# Antibody Fv substitutions against ClpS

The target was ATP-dependent Clp protease adapter protein ClpS.

Target sequence: MSESITTLPKKSRRLKEEEEQKTKRQPPYNVILLNDDDHTFEYVIFMLQKLFGHPPERGMQMAKEVHTTGRVIVMTTALELAELKRDQIHAFGPDPLIDRCKGSMSATIEPAPI

Starting Fv, numbered sequentially along each chain: VH: QVQLQESGPGLVKPSETLSLTCTVSGFSHDNDLVHWVRQAPGKGLEWLGVIDRREFIVYNTPFTSRLTISVDTSKNQFSLKLSSVTAADTAVYYCARLPGKGPGHWGQGTLVTVSS VL: EIVLTQSPDFQSVTPKEKVTITCRASQSVSDNLHWYQQKPDQSPKLLIKHASELASGIPSRFSGSGSGTDFTLTINSLEAEDAATYYCQQSSGSNITFGQGTKLEIK

The predicted pose of the binder on its target:
Amino acid sequence: MSESITTLPKKSRRLKEEEEQKTKRQPPYNVILLNDDDHTFEYVIFMLQKLFGHPPERGMQMAKEVHTTGRVIVMTTALELAELKRDQIHAFGPDPLIDRCKGSMSATIEPAPI
Amino acid sequence: QVQLQESGPGLVKPSETLSLTCTVSGFSHDNDLVHWVRQAPGKGLEWLGVIDRREFIVYNTPFTSRLTISVDTSKNQFSLKLSSVTAADTAVYYCARLPGKGPGHWGQGTLVTVSS
Amino acid sequence: EIVLTQSPDFQSVTPKEKVTITCRASQSVSDNLHWYQQKPDQSPKLLIKHASELASGIPSRFSGSGSGTDFTLTINSLEAEDAATYYCQQSSGSNITFGQGTKLEIK
Repeated sequence: MSESITTLPKKSRRLKEEEEQKTKRQPPYNVILLNDDDHTFEYVIFMLQKLFGHPPERGMQMAKEVHTTGRVIVMTTALELAELKRDQIHAFGPDPLIDRCKGSMSATIEPAPI
Repeated sequence: QVQLQESGPGLVKPSETLSLTCTVSGFSHDNDLVHWVRQAPGKGLEWLGVIDRREFIVYNTPFTSRLTISVDTSKNQFSLKLSSVTAADTAVYYCARLPGKGPGHWGQGTLVTVSS
Repeated sequence: EIVLTQSPDFQSVTPKEKVTITCRASQSVSDNLHWYQQKPDQSPKLLIKHASELASGIPSRFSGSGSGTDFTLTINSLEAEDAATYYCQQSSGSNITFGQGTKLEIK
């Protein structure tokens, strides 16, 4: 088997990898769930389990936090995944237990501090 | 025009599991709810729980240890299992869509008698 | 758990008279209160949704009112076919509950 990768200069390969890391390096982003009165705690727990894999106990803690403070960080990750998760929250659908509920909960993303 | 129809055995022995299915026909969305409600003879209506096609489920609190509600989305078929039944579980069992985002529709109901 | 208490449990009324049935919730349900009619050996039938919205196909002699904790079903000019048991139901909490029922007889 040819080891073509070993024929590359170590310095040149390392420099290319560093340049790729620099162009992809972004701060982590928080995915933030926002409170509303049209979604039950049961809905929030179910959604967080389906979209983020959070166990029900953790989902309940997050549901209480969003209810009391208006917002909760549900994930911190790279920008592209944070955008996907925000979009998944927006597409999850209405709480079927609340008949005035028109659609999904709202979420935003923001760079994580520091 | 949504139609709901319950089916299952009419007689179940004490301590066994009551098992029912509800077949839904007509238009339905993934977030449309199917409720289970029962009515003991001569008594009022008792809500058991609700499910949608996403498997979002809420059980009435007294039933959380005995009740399982499920869905087969390929057949539009909803199932109820109630374990460890006693004579107190003798009732007409309904599947229904209750007020919310859709009209109220009830199945015909099916009588389940728990007896030796 | 949100408890719904109906009043009266039973009422016997002459045709053409006005009937009032009340439902009191143990905590506010806003307008998420619904009324059903159930005749013997039949499934419940929706009469009123969201406190005051008449369901499709229901005669206009039925009306509903109230908000919060106190709700009323009114039947103007009672008909013989209105003999039934009437239930209120709330959908404000995650556990749905029904009132205990009001049986209405026609003389």

All structures and outcomes described here were computed, and no affinity measurement backs them.

## 1. Heavy-chain N31L

Heavy-chain Asn31, in CDR-H1, rested against target Pro94. With leucine there, the variant ranked about level with the starting design, which remained the template, the best design so far. Leucine kept the proline contact, suggesting that the amide was dispensable. Elsewhere, light-chain His34 and Ser91 gained hydrogen bonds to target Asp99, while heavy-chain Lys101 stopped packing against it.

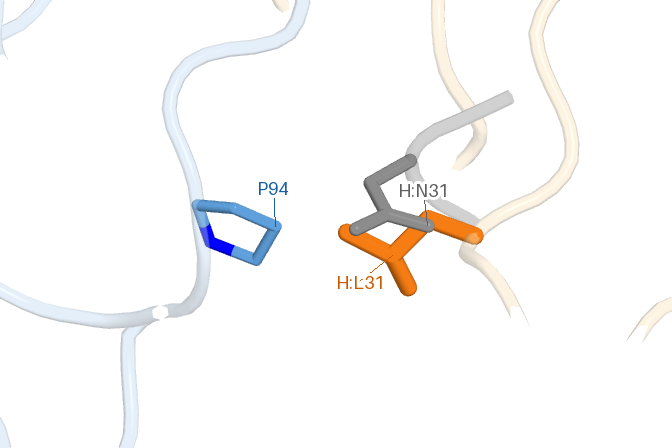
Heavy-chain N31L beside target Pro94, with the old side chain in gray, the new one in orange and the target in blue. The close-ups each come from a single predicted structure, whose polar contacts are dashed; only those that persist from model to model count as bonds in the text.

## 2. Heavy-chain R54W

In CDR-H2, heavy-chain Arg54 lay against target Phe46 and hydrogen-bonded to the backbone of target Phe92 and Pro94. Tryptophan in its place ranked far lower and was discarded. The variant could not be docked reliably, so the cause was uncertain: either the lost hydrogen bonds or the rigid bulk of the indole might have mattered.

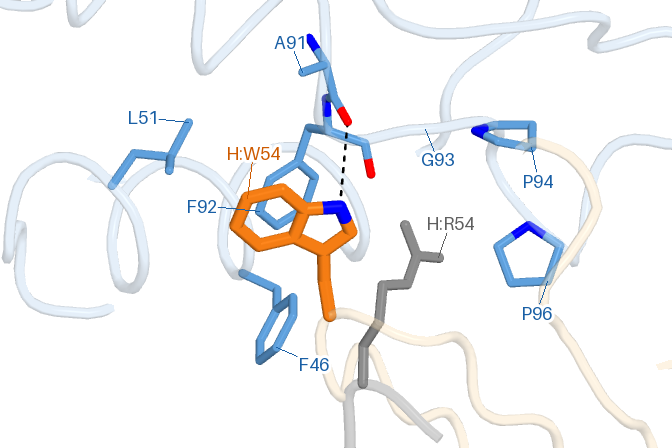
Heavy-chain R54W among target residues including Phe46, Phe92 and Pro94.

## 3. Heavy-chain F56R

Heavy-chain Phe56, also in CDR-H2, bridged the target's helical Glu42, Tyr43 and Phe46 and its loop residues Pro96 and Leu97. The arginine variant was expected to be a much weaker binder and was dropped. No dependable binding geometry emerged. A flexible, charged side chain probably made a poor substitute for a ring in this largely nonpolar patch.

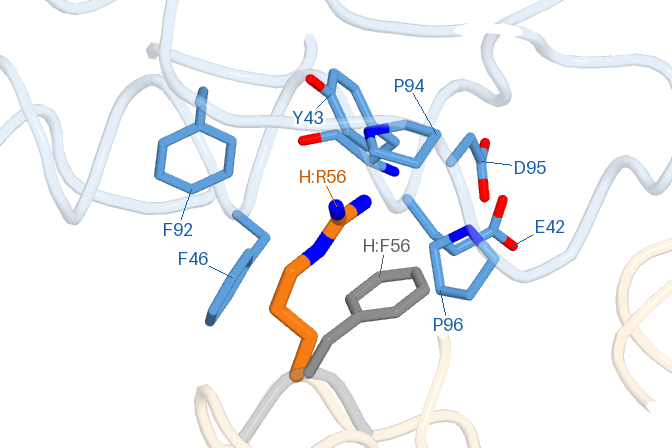
Heavy-chain F56R laid onto the template's pose, near target Glu42, Tyr43, Phe46 and Pro96.

## 4. Heavy-chain R54F

Phenylalanine replaced heavy-chain Arg54, the neighbour of target Phe46 and the backbone of Phe92 and Pro94. The result was inferior by the score, and the template stood. Its placement on ClpS was uncertain, giving no evidence that the new ring could stack with target Phe46.

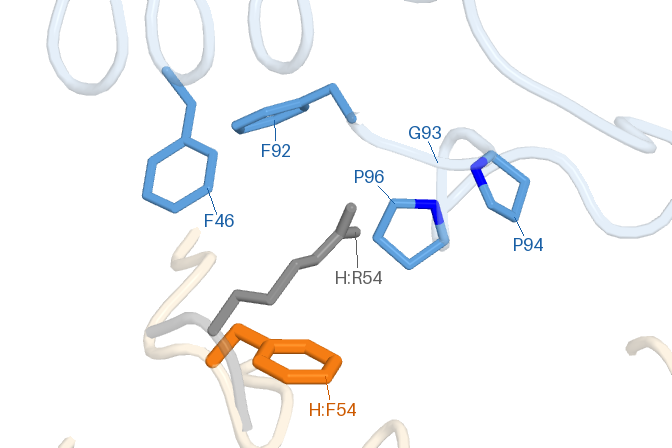
Heavy-chain R54F with target Phe46, Phe92, Gly93, Pro94 and Pro96.

## 5. Heavy-chain R54I

This substitution exchanged heavy-chain Arg54, with its packing and its hydrogen bonds to the target backbone, for a branched aliphatic residue. The ranking hardly moved, so arginine stayed. Isoleucine still met target Phe46 but made no hydrogen bonds, and heavy-chain Asn31 lost its contact with target Pro94. Those bonds therefore looked expendable, making ring shape or bulk the likelier trouble with the aromatic variants.

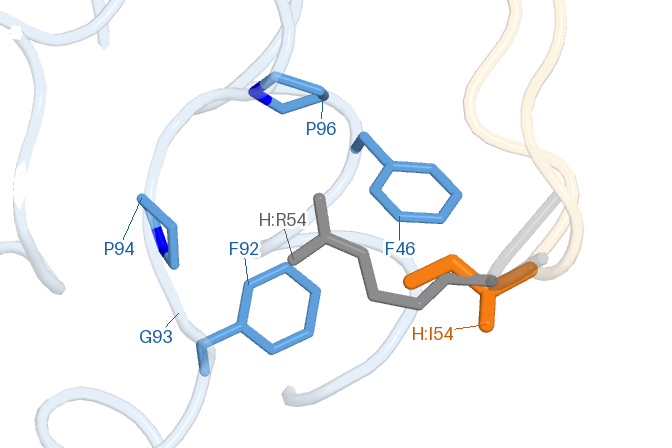
Heavy-chain R54I alongside target Phe46, Phe92 and Pro94.

## 6. Heavy-chain N31S

Heavy-chain Asn31, which leaned on target Pro94, was shortened to serine. Predicted binding was essentially unchanged, and the template was retained. Serine reached the proline just as leucine had, so this contact seemed fairly indifferent to size and polarity.

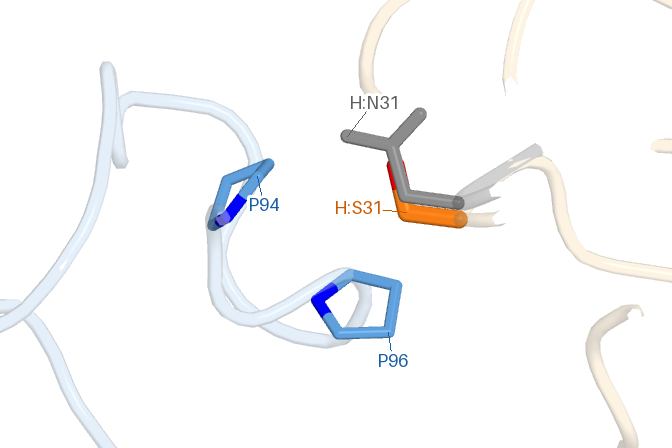
Heavy-chain N31S near target Pro94 and Pro96.

## 7. Heavy-chain F56S

Serine took the place of heavy-chain Phe56, whose ring contacted target Glu42, Tyr43, Phe46, Pro96 and Leu97. The modelled interface deteriorated sharply, and the variant was set aside. Its binding mode was unresolved, but a small hydroxyl side chain presumably left much of that hydrophobic surface uncovered.

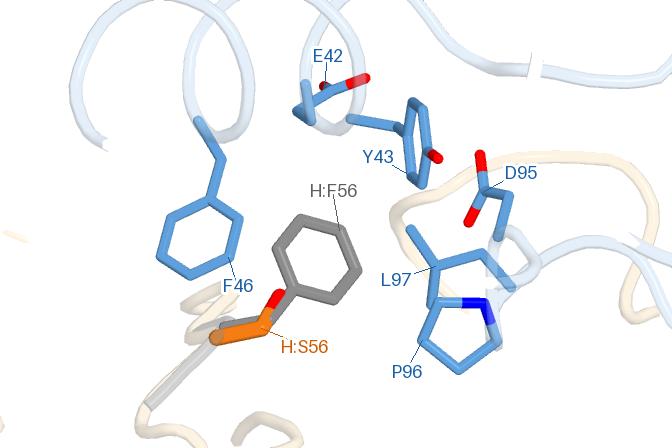
Heavy-chain F56S superposed on the template's pose, with target Glu42, Tyr43, Phe46, Pro96 and Leu97.

## 8. Heavy-chain E55D

Heavy-chain Glu55 in CDR-H2 only grazed target Phe46 and Lys50. Aspartate was comparable by the score and was not adopted. It still brushed Phe46 but no longer reached Lys50, and heavy-chain Asn31 came away from target Pro94. The proximity of the acid to the lysine apparently contributed little.

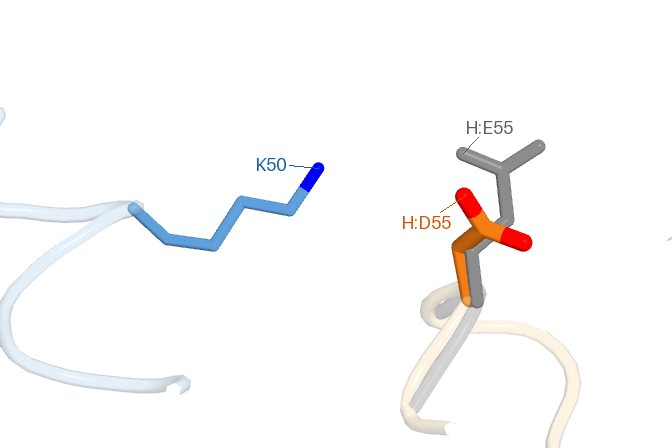
Heavy-chain E55D and target Lys50.

## 9. Light-chain N32R

Light-chain Asn32 in CDR-L1, in marginal contact with target Asp99, became arginine. This variant ranked alongside the template without displacing it. The new side chain lay near target Arg100, a like charge, and formed no salt bridge with Asp99, which may explain the lack of benefit. Heavy-chain Asn31 again lost its packing against target Pro94.

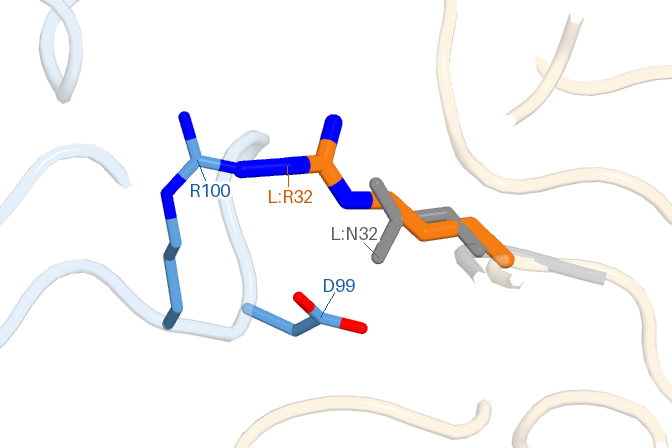
Light-chain N32R with target Asp99 and Arg100.

## 10. Heavy-chain R54Y

Tyrosine was substituted for heavy-chain Arg54, which engaged target Phe46 and the backbone of Phe92 and Pro94. A weaker binder was predicted, and the substitution went no further. The complex was too uncertain to assign contacts, but adding a hydroxyl did not appear to make an aromatic ring acceptable here.

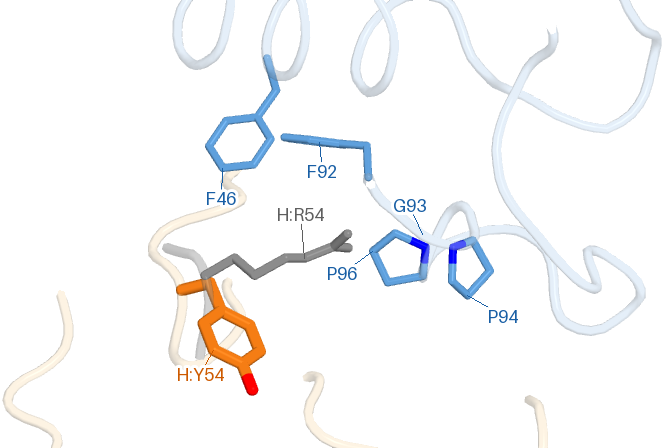
Heavy-chain R54Y next to target Phe46, Phe92 and Pro94.

## 11. Heavy-chain K101Q

In CDR-H3, heavy-chain Lys101 lay against target Asp99 and Cys101 and hydrogen-bonded to the cysteine's backbone. With glutamine, the modelled interface improved, and this variant became the template. Heavy-chain Gln101 bonded instead to the backbone of target Pro96, while heavy-chain Asn31 lost contact with target Pro94. A shorter, neutral amide may have been cheaper to desolvate against this loop than a charged amine.

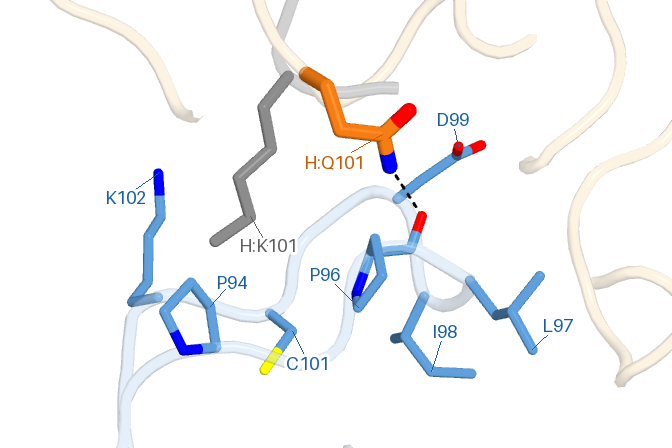
Heavy-chain K101Q beside target residues including Pro96, Asp99 and Cys101.

## 12. Heavy-chain D52A

Heavy-chain Asp52 in CDR-H2 made only glancing contact with target Pro96. Its alanine variant ranked lower than the new template and was rejected. Alanine itself settled against the proline, but heavy-chain Arg54 lost its packing with target Phe46 and its hydrogen bond to the Pro94 backbone. The aspartate may thus have served mainly to position the arginine or its loop.

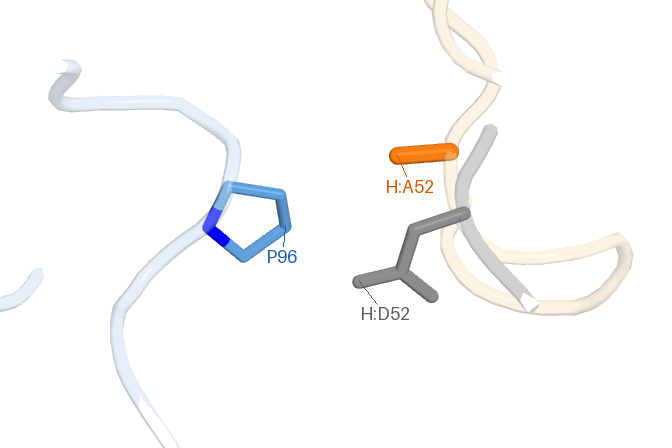
Heavy-chain D52A and target Pro96.

## 13. Heavy-chain G100P

Proline replaced heavy-chain Gly100, a CDR-H3 residue that just brushed target Asp99. The variant was superior by the score, making heavy-chain G100P/K101Q the template. The ring now packed against Asp99, adding contact and plausibly stiffening CDR-H3. The gain came even though heavy-chain Arg54 gave up its hydrogen bonds to the target backbone and heavy-chain Val58 lost its packing with target Leu97.

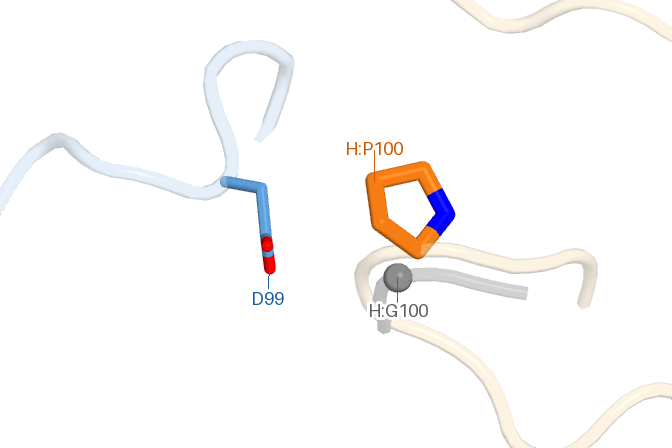
Heavy-chain G100P at target Asp99, with the previous binder laid onto the new pose.

## 14. Heavy-chain V50D

Heavy-chain Val50 in CDR-H2, lightly touching target Leu97, was changed to aspartate. The variant ranked far below the template and was abandoned. No trustworthy arrangement of the complex was obtained. This position usually sits partly buried near the junction of the variable domains, so a carboxylate may have disturbed the binding site itself, besides facing a hydrophobic leucine.

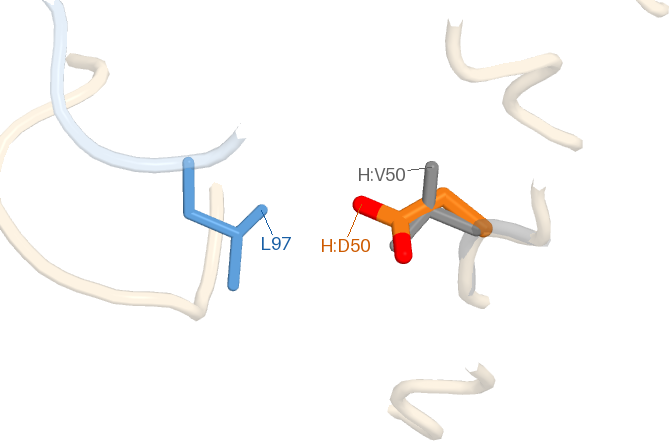
Heavy-chain V50D overlaid on the template's pose, near target Leu97.

## 15. Heavy-chain R54Y

Tyrosine was tried again, now on a template in which heavy-chain Arg54 simply rested on target Phe46. It proved far inferior by the score, and arginine was kept. The ring scarcely reached Phe46, and hydrogen bonds gained by heavy-chain Gln101 to the backbone of target Pro96 and Leu97 did not compensate. As the arginine had no hydrogen bonds to ClpS left to lose, poor aromatic fit again seemed the likeliest cause.

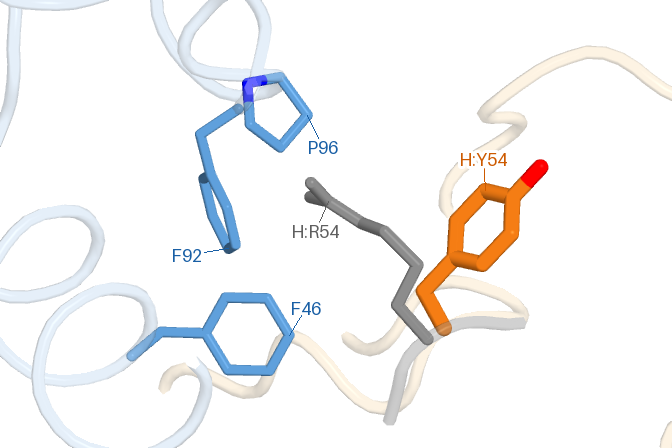
Heavy-chain R54Y with target Phe46, Phe92 and Pro96.

## 16. Light-chain N95Q

Light-chain Asn95 in CDR-L3 had no persistent contact with ClpS. Lengthening it to glutamine gave a variant expected to be a stronger binder, which was carried forward as the template. Glutamine made no consistent contact either, so the contacts did not explain the gain.

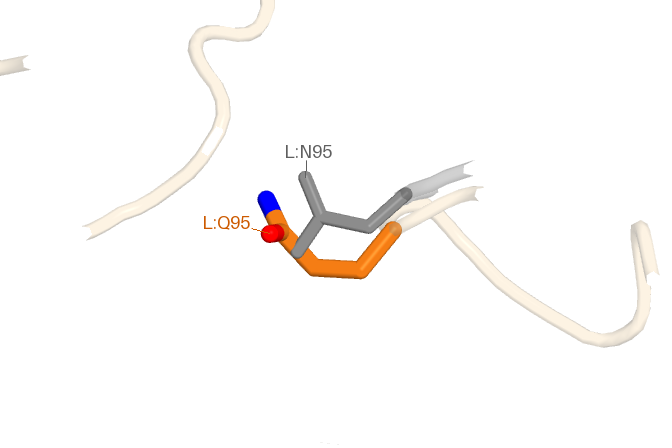
Light-chain N95Q, with no target residue close enough to be drawn.

## 17. Heavy-chain F56L

Leucine replaced heavy-chain Phe56, which still spanned target Glu42, Tyr43, Phe46, Pro96 and Leu97. The modelled interface deteriorated severely, leaving the template unchanged. Leucine held on to Phe46 and Pro96 but lost the rest. Hydrophobicity alone seemed insufficient, and the breadth of the ring was probably needed to cover the whole patch.

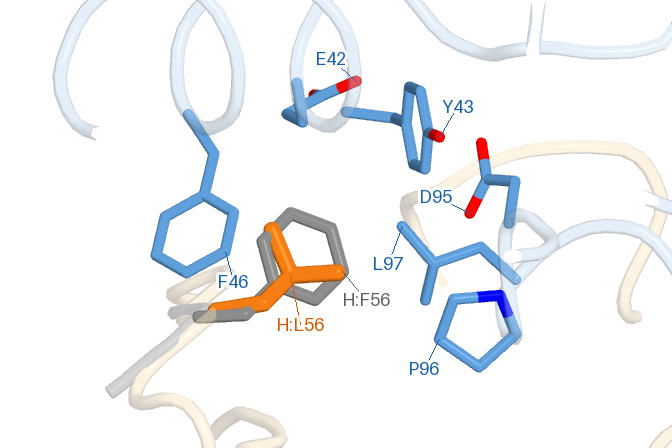
Heavy-chain F56L among target Glu42, Tyr43, Phe46, Asp95, Pro96 and Leu97.

## The final design and what ClpS wants from a binder

The best design combined heavy-chain G100P/K101Q with light-chain N95Q. It ranked far higher than the start, and its interface was predicted with confidence.

Final Fv: VH: QVQLQESGPGLVKPSETLSLTCTVSGFSHDNDLVHWVRQAPGKGLEWLGVIDRREFIVYNTPFTSRLTISVDTSKNQFSLKLSSVTAADTAVYYCARLPPQGPGHWGQGTLVTVSS VL: EIVLTQSPDFQSVTPKEKVTITCRASQSVSDNLHWYQQKPDQSPKLLIKHASELASGIPSRFSGSGSGTDFTLTINSLEAEDAATYYCQQSSGSQITFGQGTKLEIK

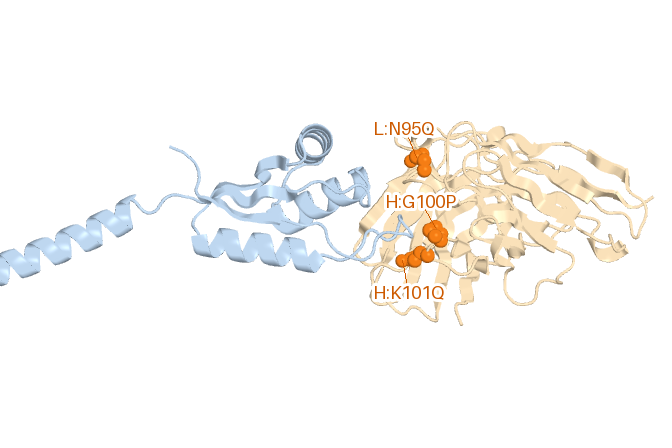
The whole final complex, with ClpS in pale blue, the Fv in pale orange and the side chains that differ from the start as orange spheres.

The predictions favored an interface built around heavy-chain Phe56, its ring covering the target's helical Glu42, Tyr43 and Phe46 together with loop residues Pro96 and Leu97. Beside it, heavy-chain position 54 did best with a non-aromatic side chain against target Phe46: arginine or, on the starting template, isoleucine. In CDR-H3, the preference was for heavy-chain Pro100 against target Asp99 and neutral Gln101, although the glutamine's hydrogen bond was absent from the final model. Light-chain Gln95 was also favored, for no evident structural reason.

Around this core, heavy-chain Leu33 met target Pro96, heavy-chain Val58 met target Glu42, and light-chain His50 met target Asp99. Light-chain Ser94 lay against target Thr40 and Glu42 and hydrogen-bonded to the latter. None of these binder positions was varied, so their preferences remained untested.

The substitutions at heavy-chain Asn31 and Glu55 and light-chain Asn32 made little difference. What the predictions argued against lay in heavy-chain CDR-H2: aromatic rings at position 54, smaller or charged replacements for Phe56, a carboxylate at position 50, and trimming Asp52 to alanine.